The starting design was an antibody Fv modelled against serine O-acetyltransferase from Bacteroides. All structures and outcomes here are computed predictions, untested by experiment.

Target: MCSYRGGGVNIHHGWGTIVLAERIGENFSVYQNVTVGYGKDGKPSIGNHVSIYSGAVVFGGITIGDHVRIAANTVVRTDIPPHSLVYGNPAVIVH

Starting design: VH: EVQLQQSGAELVRPGALVKLSCKASGFTFTDYNMHWVKQRPEQGLEWIGRIDPENGKTIYDPKFQGKASITADTSSNTAYLQLSSLTSEDTAVYYCARLGFVLIGIGLDYWGQGTSVTVSS VL: DIQMTQSPASLSVSVGETVTITCRASENINGELAWYQQKQGKSPQLLVYAASKLADGVPSRFSGSGSGTQYSLKINSLQSEDFGNYYCQHANPSIPLTFGGGTKLEIK

In silico complex, binder last:
Amino acid sequence: MCSYRGGGVNIHHGWGTIVLAERIGENFSVYQNVTVGYGKDGKPSIGNHVSIYSGAVVFGGITIGDHVRIAANTVVRTDIPPHSLVYGNPAVIVH
Amino acid sequence: EVQLQQSGAELVRPGALVKLSCKASGFTFTDYNMHWVKQRPEQGLEWIGRIDPENGKTIYDPKFQGKASITADTSSNTAYLQLSSLTSEDTAVYYCARLGFVLIGIGLDYWGQGTSVTVSS
Amino acid sequence: DIQMTQSPASLSVSVGETVTITCRASENINGELAWYQQKQGKSPQLLVYAASKLADGVPSRFSGSGSGTQYSLKINSLQSEDFGNYYCQHANPSIPLTFGGGTKLEIK
């Protein structure tokens, strides 16, 4: 279940996807087998126009900036600046 | 498996300082926040504060600001609660607890056995 | 600061009865609520997290519910081991956590 403020959530093949966020901006897209949830310091705050692709894992009280794309099977544990592409584990941020 | 072993009972005088310990085992200490909770005789639970052992950052209930100091030693997997300027209002059992986080929520999932602090003149 | 108001303060009931304990938050807490049980002379134990999810090993006769500012813990078909104190707590890792005042559940 998602705890959020904002509109325009798009869930593509939401099997195995759980999204618990402090905030979710507009036009959020999420695919299957994605986990967005608690770390020890809270839940992620997700900006506008963010996409999280299949198998990605996003944890903790971090901020995901506007227009971020998180590639499939990426593990995100840190703040992500706006307009970034993020991939890998450990995550590589392309800003 | 997961255990939080607290230090023994304390009998102290007003105005003194006491430092309580909570030794963690059975999990990676730096992965979890450690919380402290006060319970006066025949009273409810009061949250004191917590520490993130990974970075040392703390949060306190305003009522305990200046009274309580929480620290952690990652080399010994031990959290500490220091109480200063003790008064009779500090007579209580003090619990440490681990903040568990699972996919969909959080809660204090493992608790120490409690340490009794008695402040008497 | 979020205040948690728990009721009733005490309740005297018989084994086999169904009990409901309530907890009201001073503002919307979006289901970020945990319930704890504390038996006489023991440490508290987590019963419920996320308002409605049972912690591991908790019997199915316990259930949590609620949203917004109003939450409840229900115990169906009370057992002798269920007597003790119950506490709700606003459970958010980013801000001070607040316990309710507690409910003492006693055998009639």

Antibody residues are prefixed H: (heavy) or L: (light) and numbered sequentially along each chain; unprefixed residues are the target's.

The Fv sat around a target loop running from Tyr38 to Lys43. Lys40 formed salt bridges with H:Asp52 and H:Glu54 and hydrogen bonds with H:Thr30 and H:Asn33. CDR-H3 packed against this loop and the strand residues Ile18, Leu20, Thr35 and Phe59, while L:Glu32 engaged Tyr38 and Lys43. Each step modified the incumbent, the best design so far.

## Step 1: CDR-H3

The predicted effect of H:Phe101Tyr, H:Ile104Leu and H:Ile106Val on binding was neutral. These conservative replacements preserved most packing: H:Tyr101 still lay against Gly39 and Lys40, and H:Val106 against Tyr38, although H:Leu104 kept Ile18 and lost Leu20.

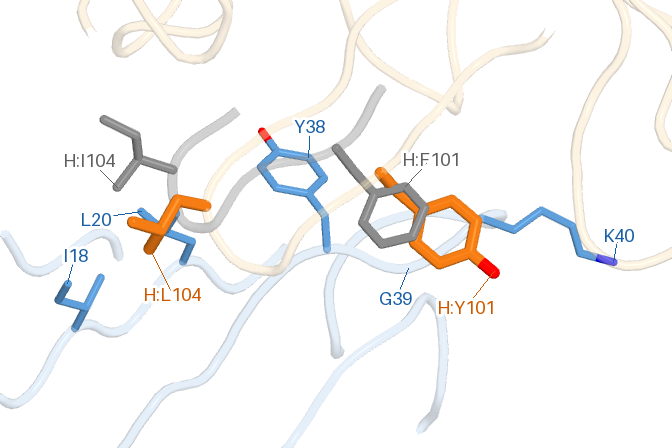
H:Phe101Tyr and H:Ile104Leu near Ile18, Leu20 and Tyr38 to Lys40, with old side chains gray, new ones orange and target residues blue. Dashes in these pictures mark polar contacts in a single prediction; only those that persist from model to model count as bonds in the text.

## Step 2: Three tyrosines

All told, the H:Asn33Tyr, H:Phe101Tyr, H:Val102Tyr variant was predicted to bind no differently. H:Tyr33 traded a hydrogen bond to the Lys40 backbone for packing on Asp41, and H:Asp52 stopped packing on Lys40. H:Tyr101 kept its contacts, while position 102 still only grazed Tyr38.

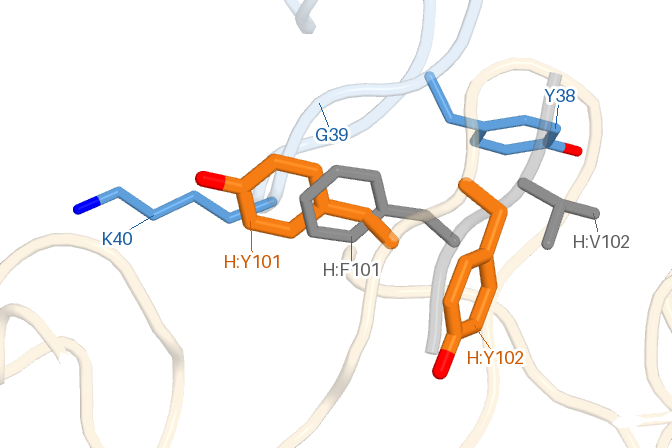
H:Phe101Tyr and H:Val102Tyr beside Tyr38, Gly39 and Lys40.

## Step 3: Both chains

Our calculations indicated that H:Asp31Glu, H:Leu103Val and L:Pro93Thr were together neutral toward complex formation. H:Val103 exchanged Phe59 for Ile18 and gained a backbone hydrogen bond with Tyr38, but L:Thr93 lost proline's packing on Tyr38 and Gly42, possibly cancelling any benefit. H:Glu31 remained peripheral.

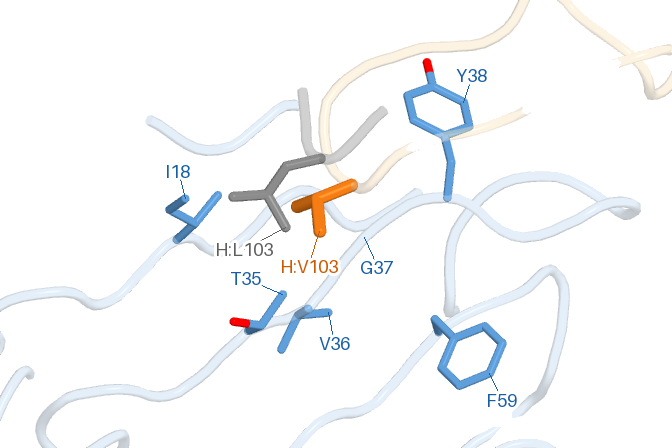
H:Leu103Val among Ile18, Thr35, Tyr38 and Phe59.

## Step 4: CDR-H2 and CDR-H3

Next to the incumbent, the H:Glu54Asp, H:Phe101Glu, H:Gly105Leu variant was predicted to bind worse. It had no reliable pose, so explanations are tentative: a carboxylate may poorly replace the ring against Gly39 and Lys40, and leucine may crowd Tyr38.

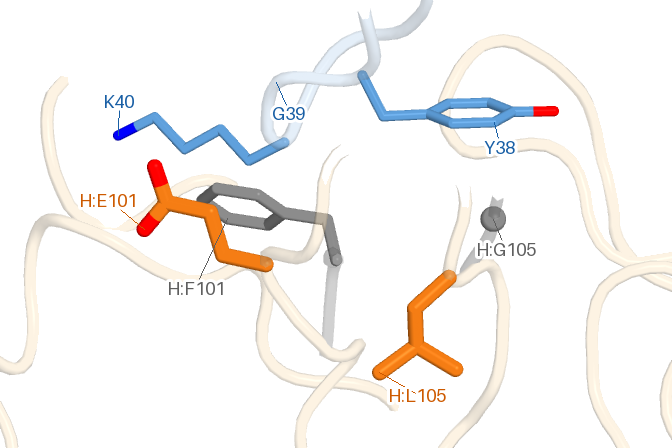
H:Phe101Glu and H:Gly105Leu, laid onto the earlier pose, near Tyr38, Gly39 and Lys40.

## Step 5: CDR-H1 and CDR-H3

The computed effect of H:Asp31Leu, H:Phe101Ser and H:Leu103Glu was a large reduction in binding, with no dependable pose. Serine removed the ring beside Lys40, and glutamate put charge where leucine had packed on Thr35 and Phe59. Either could have been costly.

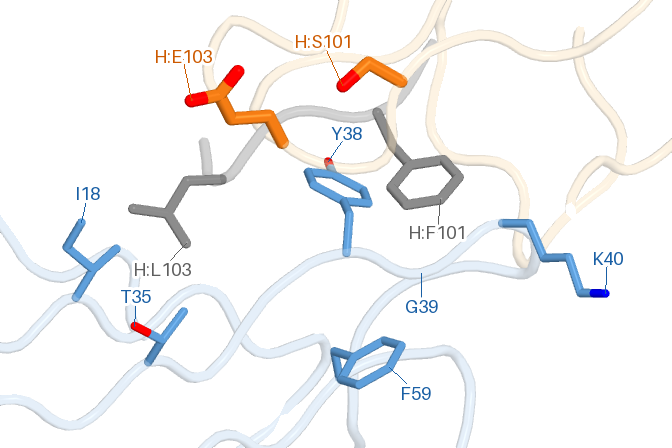
H:Leu103Glu and H:Phe101Ser with Thr35, Gly39, Lys40 and Phe59.

## Step 6: The heavy-chain loops

Overall, the H:Thr30Ser, H:Asp52Trp, H:Ile104Val variant was predicted to bind far more weakly. Its placement was uncertain. Tryptophan could not supply aspartate's salt bridge to Lys40, and the shorter valine may have reached Ile18 and Leu20 less well.

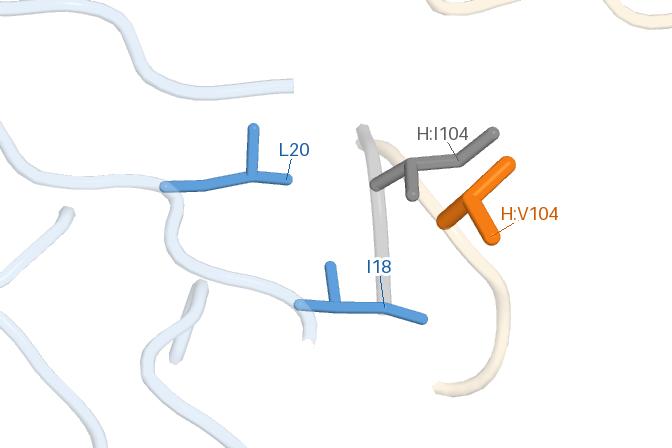
H:Ile104Val, laid onto the earlier pose, beside Ile18 and Leu20.

## Step 7: CDR-H3 and CDR-L1

Our calculations indicated that H:Phe101Tyr, H:Leu103Pro and L:Gly31Asn favored complex formation, making this the incumbent. H:Pro103 kept Thr35, released Phe59 and gained a backbone hydrogen bond with Tyr38. H:Tyr101 packed as phenylalanine had, and L:Asn31 made no persistent contact.

Proline may have stiffened the loop in a suitable shape. However, both the tyrosine and the hydrogen bond had appeared in neutral variants, and no replacement was isolated.

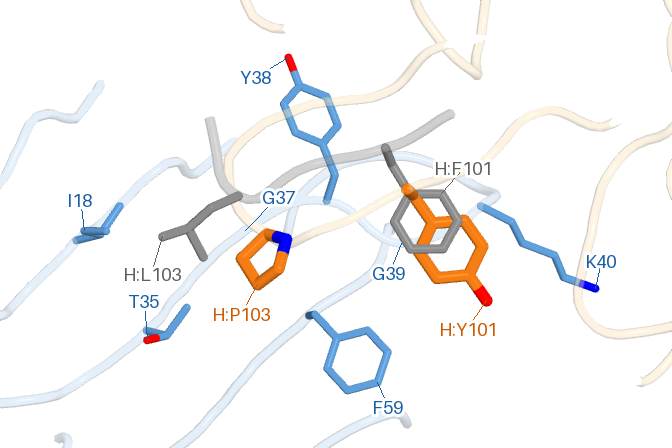
H:Leu103Pro and H:Phe101Tyr with Thr35, Tyr38, Lys40 and Phe59.

## Step 8: CDR-H2 and CDR-L1

Against the new incumbent, the H:Asp52Trp, H:Glu54Ile, L:Asn30Asp variant was predicted to bind far worse. No convincing pose emerged. Both carboxylates that had paired with Lys40 became hydrophobic side chains, probably leaving its charge poorly compensated.

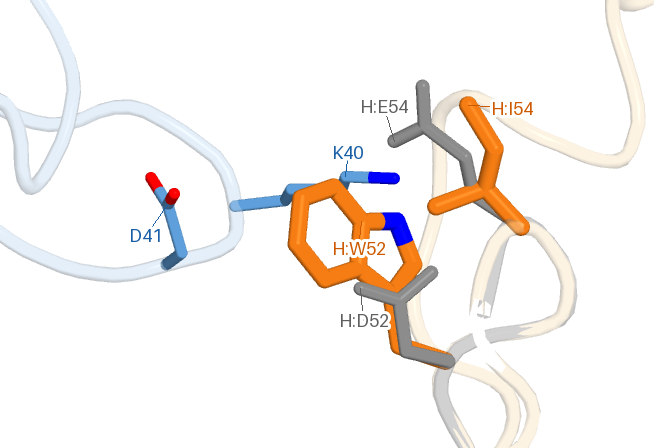
H:Asp52Trp and H:Glu54Ile, laid onto the earlier pose, near Lys40 and Asp41.

## Step 9: Both CDR3 loops and CDR-L1

The modelled effect of H:Tyr101Phe, L:Asn30Gln and L:Ser94Tyr was a large drop in binding, without a trustworthy pose. Phenylalanine had been accommodated in the starting design, so the lost hydroxyl need not be responsible. A bulky L:Tyr94 may have crowded Asp41 and Gly42.

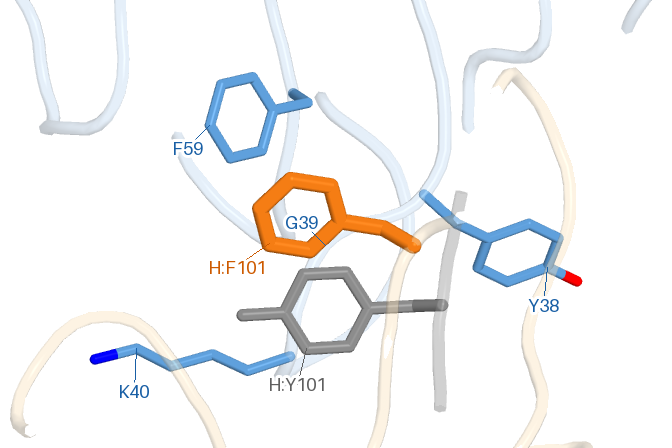
H:Tyr101Phe with Tyr38, Gly39, Lys40 and Phe59.

## Step 10: The interface rim

All told, the H:Val102Ser, L:Asn30Trp, L:Ser94Asn variant was expected to bind about as well as the incumbent. L:Trp30 gained packing on Arg5 and L:Asn94 a hydrogen bond to the Asp41 backbone, while H:Ser102 stayed marginal. L:Pro93 lost its packing on Tyr38, perhaps offsetting the gains.

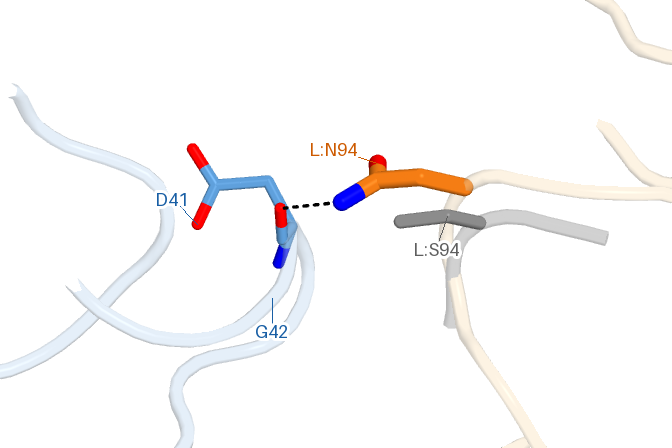
L:Ser94Asn beside Asp41 and Gly42.

## Step 11: Around Tyr38

Our calculations indicated that H:Gly105Val, H:Ile106Trp and L:Asn30Glu strongly disfavored complex formation. The pose was unresolved. H:Gly105 had brushed Tyr38 and H:Ile106 had packed against it, so enlarging both may have overfilled this space or distorted the loop.

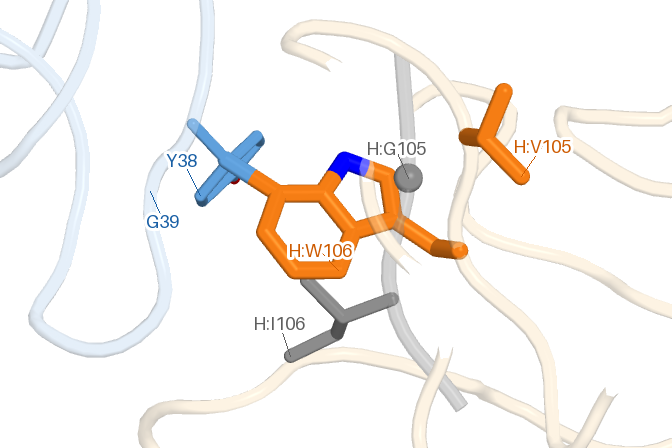
H:Ile106Trp and H:Gly105Val near Tyr38 and Gly39.

## Step 12: Both CDR3 loops

Next to the incumbent, the H:Ile104Leu, L:Ser94Arg, L:Ile95Ser variant was predicted to bind better, and replaced it. The contacts did not explain why. Packing on Leu20 gave way to glancing contacts from H:Leu104, L:Arg94 only skimmed Asp41, and position 95 still lacked a steady partner.

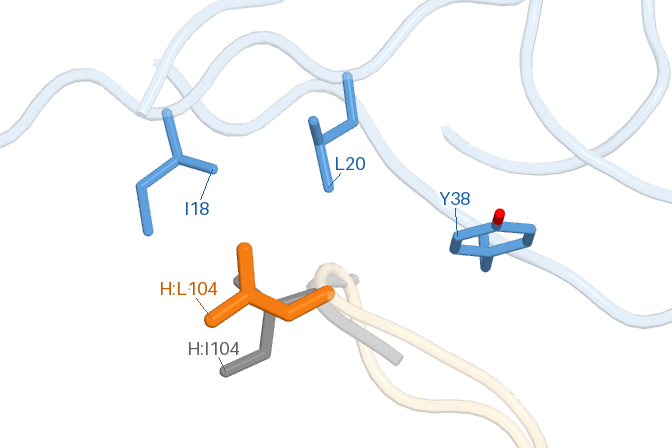
H:Ile104Leu with Ile18, Leu20 and Tyr38.

## Step 13: Charged positions

The predicted effect of H:Arg50Pro, H:Tyr101Asp and L:Arg94His was a large reduction in binding, with no settled pose. In the incumbent, H:Arg50 formed a salt bridge with Asp41, and H:Tyr101 packed on Tyr38, Gly39, Lys40 and Phe59. Proline lacks that charge and aspartate that broad surface, so both losses plausibly mattered.

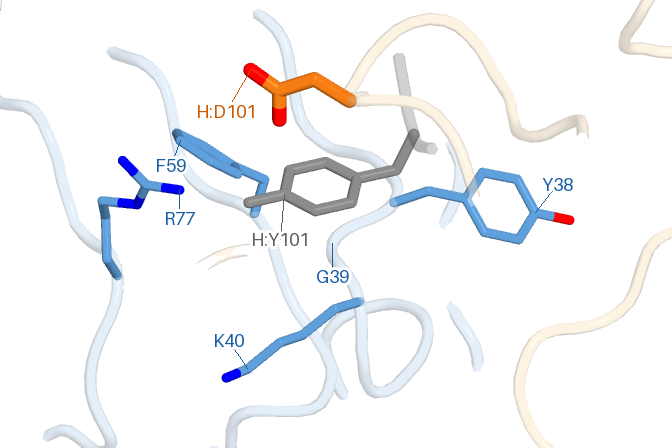
H:Tyr101Asp with Tyr38, Gly39, Lys40, Phe59 and Arg77.

## Step 14: CDR-H1 and CDR-H3

Overall, the H:Asn33Tyr, H:Tyr101Leu, H:Ile106Val variant was predicted to bind far more weakly, and could not be placed reliably. The replacements at 33 and 106 had appeared in neutral variants, which casts suspicion on losing the ring at 101. However, H:Asn33 now hydrogen-bonded to Asp41 as well as Lys40, so replacing it may have cost more.

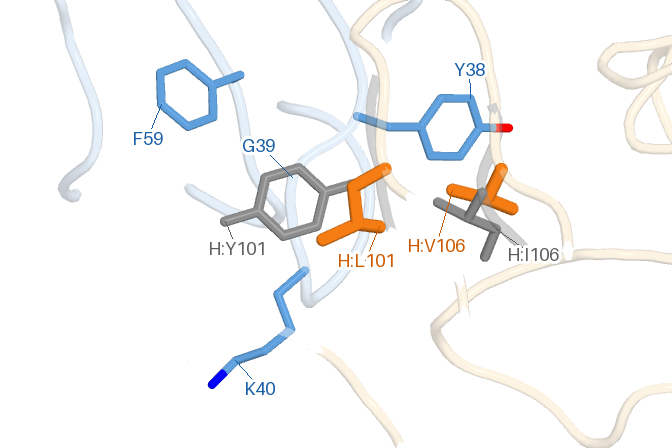
H:Tyr101Leu and H:Ile106Val with Tyr38, Gly39, Lys40 and Phe59.

## Step 15: CDR-H2, CDR-H3 and CDR-L2

Our calculations indicated that H:Glu54Asp, H:Val102Lys and L:Lys53Arg favored complex formation, and all were carried forward. The contacts offered no explanation. The shorter H:Asp54 lost the salt bridge to Lys40, H:Asn33 lost its hydrogen bond to that residue's backbone, H:Lys102 only grazed Tyr38, and L:Arg53 had no stable contact.

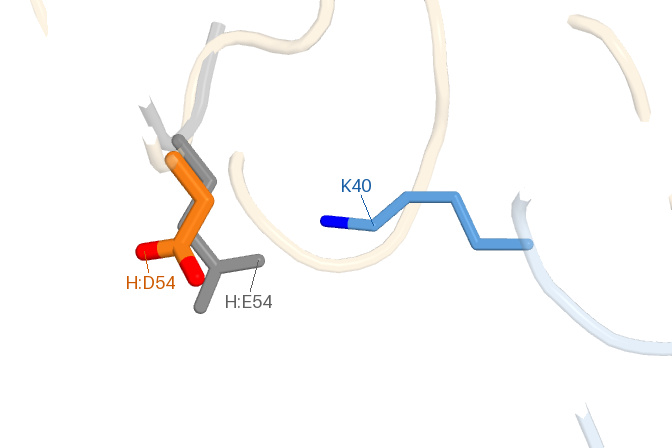
H:Glu54Asp beside Lys40.

## Step 16: Tyr38's neighbors

Compared with the incumbent, the H:Tyr101Phe, L:Glu32Ser, L:Pro93Tyr variant was predicted to bind far worse. No credible pose was found. All three original residues packed on Tyr38, and L:Glu32 also hydrogen-bonded to it. Serine was probably too short to do so, and L:Tyr93 perhaps too bulky for proline's place.

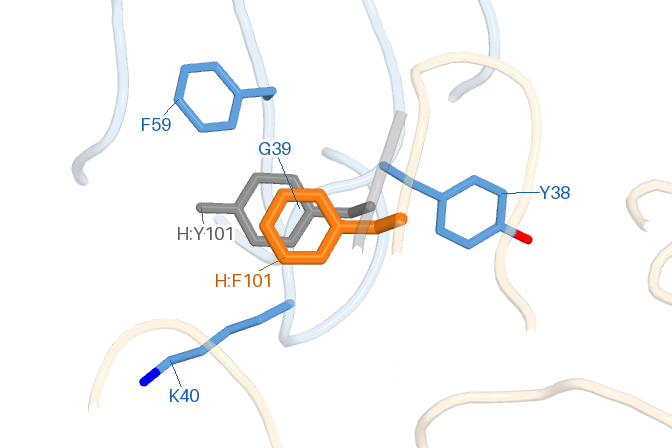
H:Tyr101Phe with Tyr38, Gly39, Lys40 and Phe59.

## The resulting design

The best design was that of step 15, combining H:Glu54Asp, H:Phe101Tyr, H:Val102Lys, H:Leu103Pro, H:Ile104Leu, L:Gly31Asn, L:Lys53Arg, L:Ser94Arg and L:Ile95Ser. It was predicted to bind far better than the start, with moderate confidence in its interface.

Final design: VH: EVQLQQSGAELVRPGALVKLSCKASGFTFTDYNMHWVKQRPEQGLEWIGRIDPDNGKTIYDPKFQGKASITADTSSNTAYLQLSSLTSEDTAVYYCARLGYKPLGIGLDYWGQGTSVTVSS VL: DIQMTQSPASLSVSVGETVTITCRASENINNELAWYQQKQGKSPQLLVYAASRLADGVPSRFSGSGSGTQYSLKINSLQSEDFGNYYCQHANPRSPLTFGGGTKLEIK

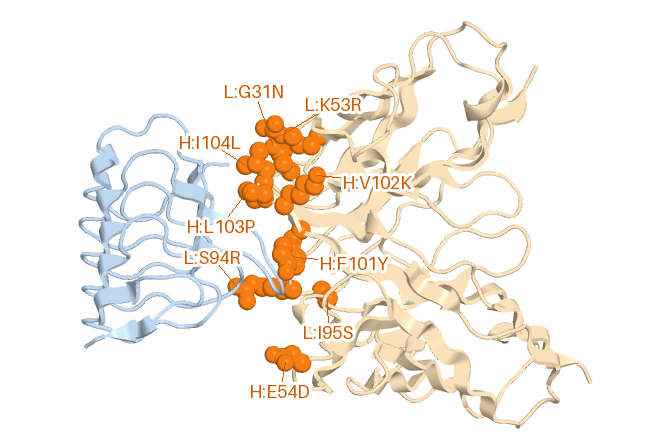
The final complex, with the target pale blue, the binder pale orange and side chains differing from the start as orange spheres.

## What the target wants

The predictions favor enclosing the Tyr38 to Gly42 loop, though grouped replacements leave individual contributions uncertain. Around Tyr38, they favor an aromatic at H:101, compact nonpolar residues at H:106 and L:93, and a hydrogen-bonding glutamate at L:32. Proline at H:103 and leucine at H:104 suited the strand surface at Thr35 and Leu20.

Complementary charges appeared useful: H:Asp52 for Lys40, H:Arg50 for Asp41 and H:Asp31 for Arg77, supported by hydrogen bonds from H:Thr30 and H:Asn33. The salt bridge from H:54 was dispensable, and H:102 accepted varied side chains.

The predictions argue against losing the ring at H:101, putting an acid at H:103, replacing H:Asp52 with tryptophan, or adding bulk at H:105 and H:106.